# Designing a nanobody against ribose 5-phosphate isomerase B

The target is ribose 5-phosphate isomerase B from a marine sediment metagenome.

Target sequence: MDYPDFALKVAKKVSSGECERGIMIDGAGIGSSMVCNKVKGIRAALCYNLKTIINSREHNNANILTLGGPLHTPDELREMVKLWLETTFAGGRHWKRVNKIMAIERNQ

Starting nanobody, numbered sequentially along its chain: QVQLVESGGALVQPGGSLRLSCAASGFEHPLQLMRWYRQAPGKEREWVAGMNTFSGRTSYEDSVKGRFTISRDDARNTVYLQMNSLKPEDTAVYYCNVLGRRRYWGQGTQVTVSS

In silico complex, binder last:
Amino acid sequence: MDYPDFALKVAKKVSSGECERGIMIDGAGIGSSMVCNKVKGIRAALCYNLKTIINSREHNNANILTLGGPLHTPDELREMVKLWLETTFAGGRHWKRVNKIMAIERNQ
Amino acid sequence: QVQLVESGGALVQPGGSLRLSCAASGFEHPLQLMRWYRQAPGKEREWVAGMNTFSGRTSYEDSVKGRFTISRDDARNTVYLQMNSLKPEDTAVYYCNVLGRRRYWGQGTQVTVSS
């Protein structure tokens, strides 16, 4: 099983409502983000620093995090994952943007 | 104010059916996930069924597959759990859990399956 197959398994568990969120760590996180975003109901975010971690959650309500494992130290990865899991979607007017993202998927 | 109102729990004989309801109100935005959990006496709360409202897809814990069905009524903002072929092992308090901006829990409704 290579990264597209594993990313698809993660995305399906989130898409089905079994899991609230998913995390995928591989070489760069780019391909995994692409794969996850082809699955209905998914908003996968490739993050690369704490600011993108927060933005992916607070403003964009990402339900999958992808990371490039070799691009960070183990301590940095642990901190990014912890922060991502702890950061709550801000809601409010940000729902309009989230709904626009999901509307693209519905209109395909 | 956000409210989750659960109903439908009852005492039923093995092989029977029940339909649980969870009415969600006070949300200013779409619900993302609608899920059912249960907790039997002396056990930890366990996930039973879930629905992702954006995808429309559902999922079930292995022991209830084929017997339980999660569904929703968008007009009433209500999620259901249809439980068929009930077994004594299904005896538990059933909890509605929804994800709006964050997670919300209902108070639970008691389902008892015994002769």

All structures and binding outcomes here are computed predictions, with no measurements behind them.

## CDR1 and CDR2

Does replacing two CDR2 residues, G50L and S55A, tend to improve or spoil predicted binding?

Result: It spoils it badly, and the starting design remains the baseline. The binder's Gly50 grazes target Ser16 and Gly17, while its Ser55 hydrogen-bonds to the backbone of target Ser15 and rests against Lys40. The variant has no reliable placement. Leucine may crowd the interface, and alanine lacks serine's hydroxyl, but their effects cannot be separated.

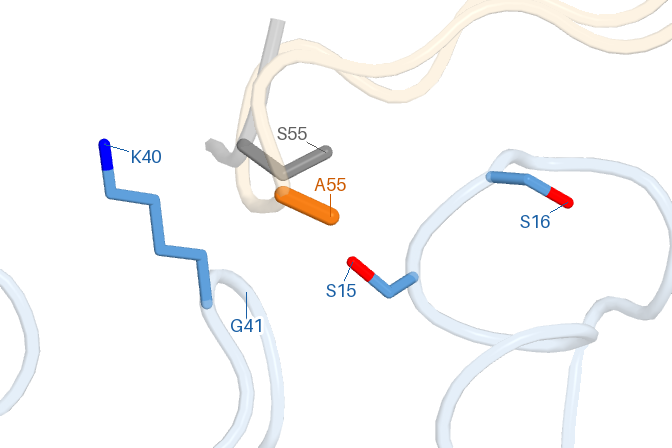
S55A laid onto the baseline pose near target Ser15 and Lys40, with the old side chain gray, the new one orange and target residues blue. These views use one predicted model apiece and draw its polar contacts as dashes; some don't hold up in repeat predictions, and the text doesn't count them.

How does predicted binding shift, if at all, with H29Y in CDR1?

Result: It hardly shifts, so the baseline stays. The binder's His29 lies against target Trp95 and hydrogen-bonds to it. Tyr29 keeps the packing, also touches target Gly92, and bonds to that glycine's backbone instead. Binder Leu33 gains contact with target Gly17. Exchanging one polar aromatic ring for another seems an even trade.

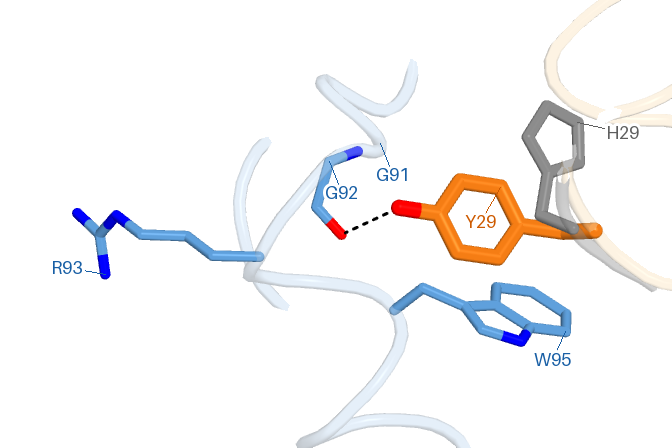
H29Y beside target Gly92 and Trp95.

Does L33R, also in CDR1, give the target a stronger predicted partner than the baseline?

Result: No, a far weaker one, and it is dropped. The binder's Leu33 rests against target Glu20. An arginine might seem a natural partner for that acid, yet the variant cannot be positioned with confidence. Perhaps the long, charged side chain does not fit here.

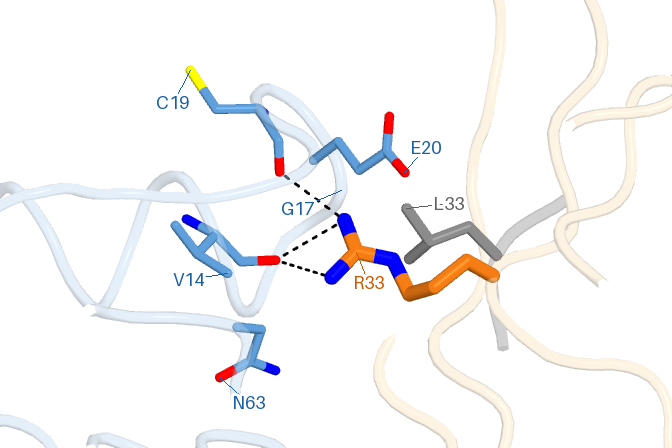
L33R with target Gly17, Cys19 and Glu20.

In the model, does N52R in CDR2 tighten or loosen the complex?

Result: It loosens the modelled complex greatly and is discarded. The binder's Asn52 hydrogen-bonds to the backbone of target Val14 and sits against Ser15, at the end of a helix. With arginine, no dependable binding arrangement emerges. A short amide probably reaches this backbone in a way that a much longer side chain cannot.

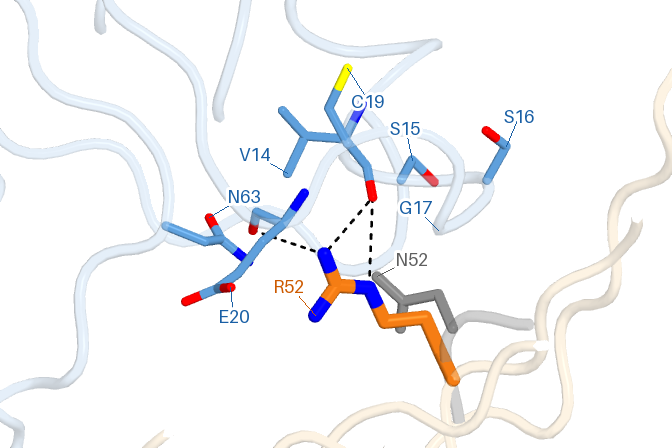
N52R with target Val14, Ser15 and Ser16.

Does the CDR1 replacement H29E tend to help or harm predicted binding?

Result: It helps, and this variant becomes the baseline. Glu29 still leans on target Trp95, though without histidine's hydrogen bond in this model. Elsewhere, binder Arg35 gains a salt bridge to target Glu20, and binder Ser59 a hydrogen bond to target Ser16. The benefit may come from a subtle reseating of the binder, since the local contacts alone do not explain it.

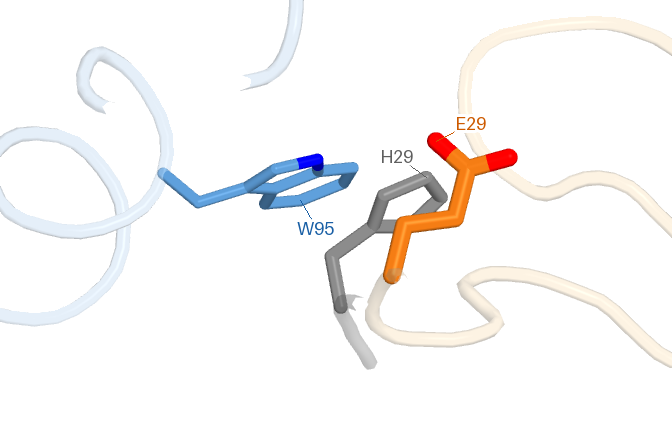
H29E next to target Trp95.

Which way does predicted binding move with T53V and R57N together in CDR2?

Result: It moves upward, and both replacements join the baseline. Binder position 53 has no lasting target contact as either threonine or valine. Asn57 keeps arginine's hydrogen bond to target Ser15 but lies against Ser16 instead of Lys40. Removing a positive charge beside that lysine may help, although neither replacement is tested alone.

Elsewhere, binder Arg35 bonds to the backbone of target Glu18, the backbone of binder Ser55 bonds to target Lys40, and binder Arg101 touches target Ala90.

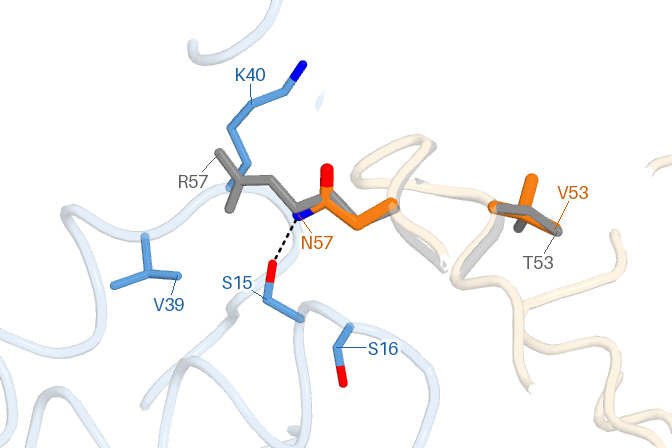
R57N and T53V with target Ser15, Ser16 and Lys40.

## CDR3 and the surroundings of target Glu20

Would L33V in CDR1 with R102L in CDR3 make a stronger predicted partner?

Result: Yes, and both are carried forward. The binder's Val33 nestles against target Gly17, whereas leucine touched Glu20. Its Leu102 meets target Thr88, where arginine made no steady contact. A compact side chain may suit the close approach at 33, and leucine offers a nonpolar surface to threonine's methyl group, but the gain belongs to the pair.

Binder Phe54 also gains contact with target Arg43, and binder Ser59 a backbone-to-backbone hydrogen bond with target Ser16, while binder Arg101 leaves target Ala90.

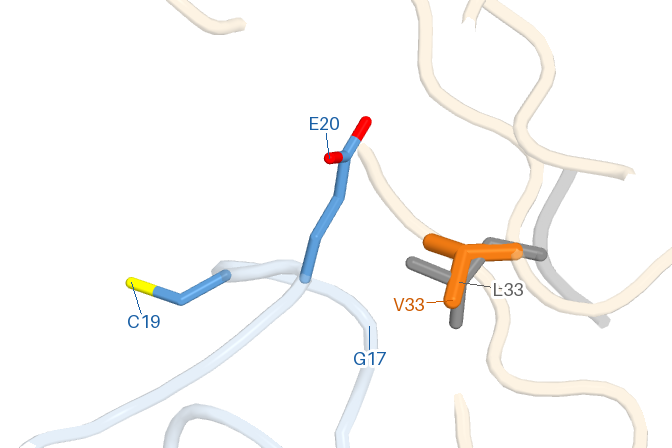
L33V near target Gly17 and Glu20.

Is the modelled complex tighter or looser with S55A in CDR2 and R103E in CDR3?

Result: It is predicted to be much looser, so neither is kept. Binder Ala55 still touches target Lys40 but loses serine's hydrogen bonds to it and to the Ser15 backbone. Binder Arg103 forms a salt bridge with target Glu20, despite the nearby positive charge of target Arg21. Glu103 instead sets acid against acid.

The disturbance spreads. Binder Arg35 loses its links to target Glu20 and the Glu18 backbone, bonding to the Gly17 backbone instead, and binder Asn52 releases target Val14. Charge repulsion is a plausible cause, though Ala55 may contribute.

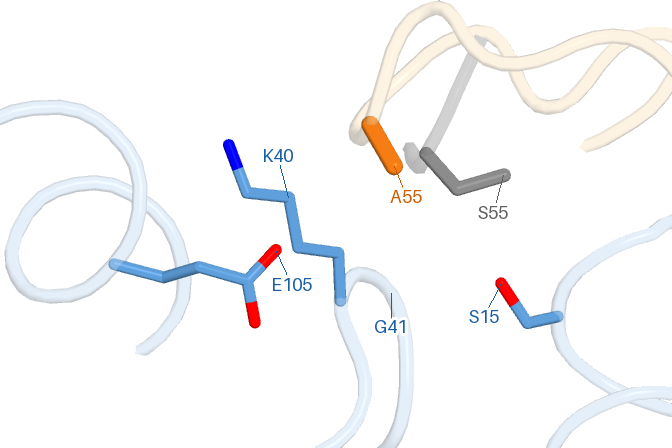
S55A with target Ser15 and Lys40.

Does R35V in CDR1 tend to improve or spoil the predicted interaction?

Result: It spoils it severely, and the baseline stands. The binder's Arg35 lies against target Gly17 and Glu20, hydrogen-bonds to the Glu18 backbone and pairs with the charge of Glu20. With valine, the binder finds no trustworthy pose. This lone replacement suggests that arginine's reach and charge help anchor it to the acidic loop.

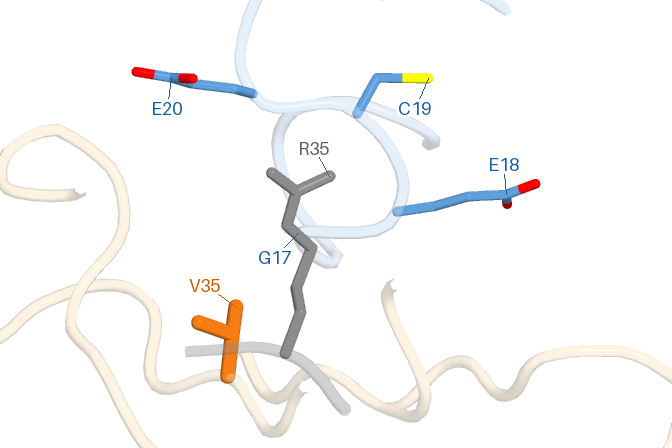
R35V beside target Gly17, Glu18 and Glu20.

## Contacts across the binding loops

How does predicted binding respond to E29P in CDR1 with S55R in CDR2?

Result: It falls sharply, and the pair is dropped. In the current baseline, binder Glu29 rests on target Trp95 and hydrogen-bonds to both it and the Gly92 backbone. Proline has no polar side chain and restricts the loop's shape. Binder Arg55 would put bulk and positive charge beside target Lys40. Either could explain why the variant has no credible placement.

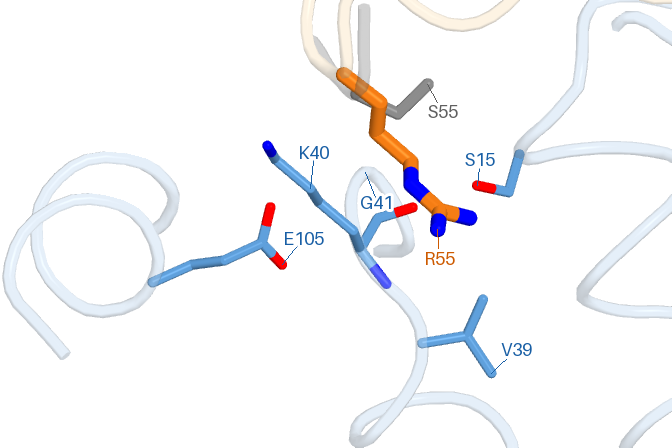
S55R overlaid on the baseline pose near target Ser15 and Lys40.

Do N52L in CDR2 and R103H in CDR3 give the target a stronger predicted partner?

Result: No, a much weaker one, so the baseline holds. Leucine resembles the binder's Asn52 in size, but its side chain cannot hydrogen-bond to target Val14. Histidine is shorter than the binder's Arg103 and mostly neutral, a poor substitute in the salt bridge with target Glu20. The variant's position is uncertain, and either change may be responsible.

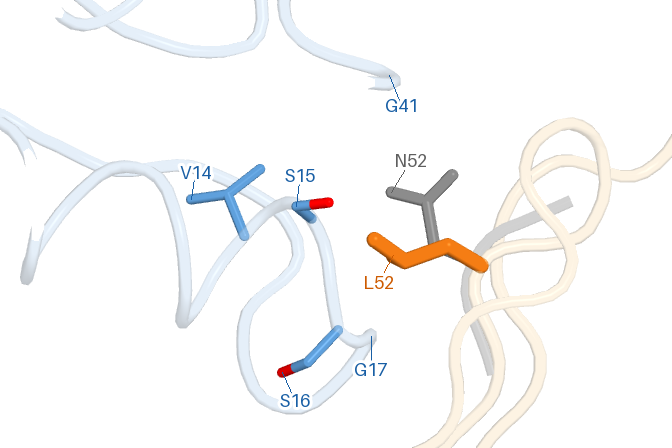
N52L overlaid on the baseline pose near target Val14 and Ser15.

In the model, do R35N in CDR1 and L99T in CDR3 tighten or loosen the complex?

Result: They loosen the modelled complex greatly and are not retained. Binder Arg35 and Leu99 both touch target Glu20, and shortening them leaves no convincing pose. Asparagine can hydrogen-bond but lacks arginine's length and charge. Given the outcome of R35V, losing Arg35 could be enough, so Thr99 cannot be judged separately.

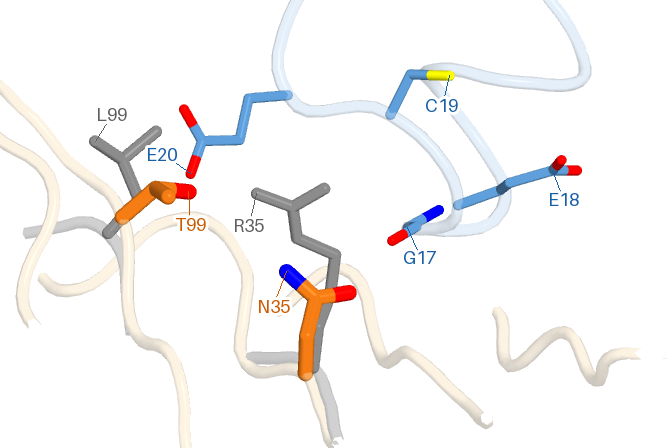
R35N and L99T overlaid on the baseline pose near target Glu18 and Glu20.

Does combining E29H in CDR1 with N52Y in CDR2 tend to help or harm predicted binding?

Result: It harms it greatly, and both are set aside. The binder's contacts from Glu29 to target Gly92 and Trp95, and from Asn52 to target Val14 and Ser15, give way to an unreliable placement. Histidine at 29 was accommodated in the starting design, so suspicion falls mainly on tyrosine, whose ring may be too bulky for the helix end.

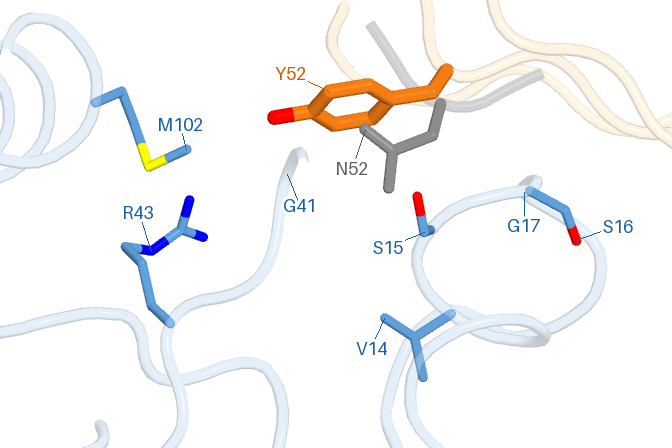
N52Y overlaid on the baseline pose near target Val14, Ser15 and Gly17.

How does predicted binding shift, if at all, with L99F in CDR3?

Result: It stays about level, and leucine is retained. The binder's Phe99 rests against target Glu20 just as Leu99 does, and its Arg101 picks up contact with target Thr88. There appears to be room for a larger hydrophobic side chain, with no clear reward.

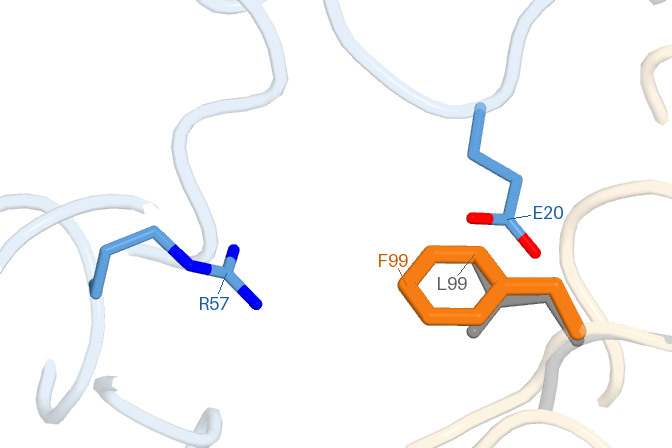
L99F beside target Glu20.

## Along the target loop from Gly17 to Glu20

Is a binder with G50R in CDR2 and N97S in CDR3 predicted to be a stronger partner?

Result: No, a far weaker one, and the baseline is unchanged. Binder Gly50 only brushes target Ser16 and Gly17, as binder Asn97 does target Glu20, yet the variant cannot be placed reliably. As with leucine at 50, crowding is a reasonable guess, although neither replacement of this glycine is tested alone.

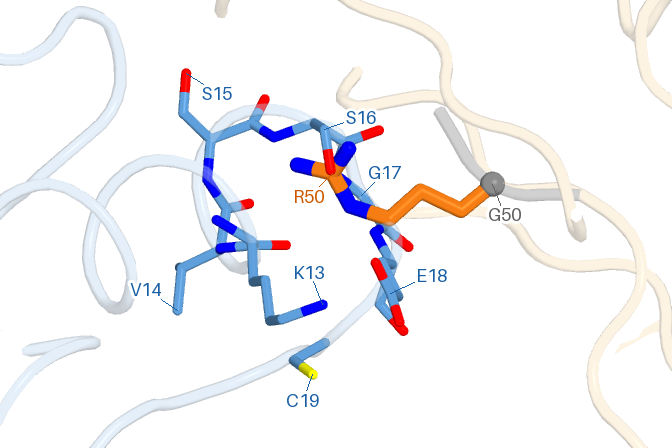
G50R overlaid on the baseline pose near target Ser16 and Gly17.

Does S59H in CDR2 tighten or loosen the modelled complex?

Result: It loosens it greatly in the prediction and is not adopted. The binder's Ser59 fits against target Ser16, bonds to it through both backbone and side chain, and also bonds to the Glu18 backbone. With histidine, no secure pose is found. The ring probably cannot reproduce a network built around a small hydroxyl.

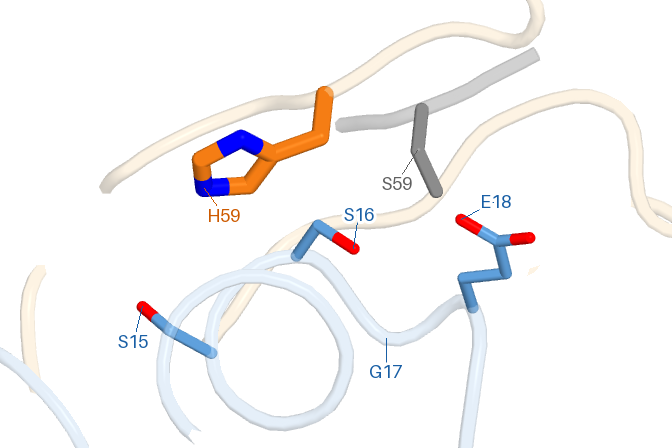
S59H with target Ser16, Gly17 and Glu18.

## The interface as a whole

The best design carries H29E, L33V, T53V, R57N and R102L. It is predicted to bind far better than the starting nanobody, with a confidently modelled interface.

Final sequence: QVQLVESGGALVQPGGSLRLSCAASGFEEPLQVMRWYRQAPGKEREWVAGMNVFSGNTSYEDSVKGRFTISRDDARNTVYLQMNSLKPEDTAVYYCNVLGRLRYWGQGTQVTVSS

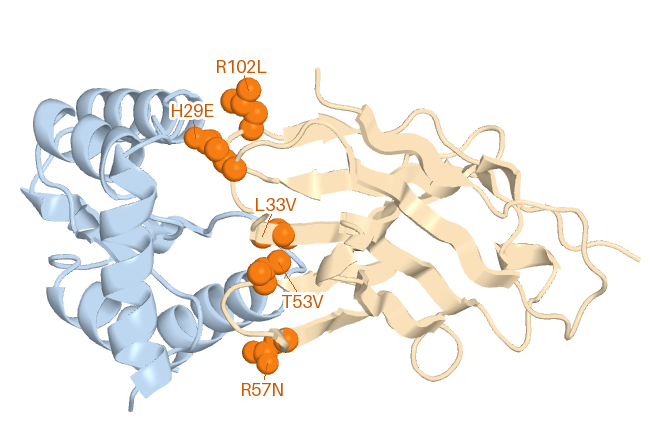
The final complex, with the target pale blue, the binder pale orange and side chains that differ from the start shown as orange spheres.

Along the target's Val14 to Glu20 stretch, the predictions favor short polar binder residues at the helix end: Asn52, Ser55, Asn57 and Ser59. At target Glu20 they favor the positive charges of binder Arg35 and Arg103, with leucine or phenylalanine at 99. Compact Val33, and probably Gly50, suit the close approach to target Gly17.

At target Trp95, glutamate is the preferred binder residue at 29, alongside Pro30 and Gln32, which also hydrogen-bonds to target Arg43 and Asn61. Binder Trp47 covers target Glu18, Phe54 meets Arg43 and Met102, and Arg101 and Leu102 engage the loop from Thr88 to Gly91. Of these, only 29 and 102 are varied, so the other preferences remain untested.

The predictions argue most directly against arginine at binder position 33 or 52, histidine at 59 and giving up Arg35. Paired replacements also suggest avoiding bulk at 50 and 52, changes to Ser55, and an acid at 103 facing target Glu20.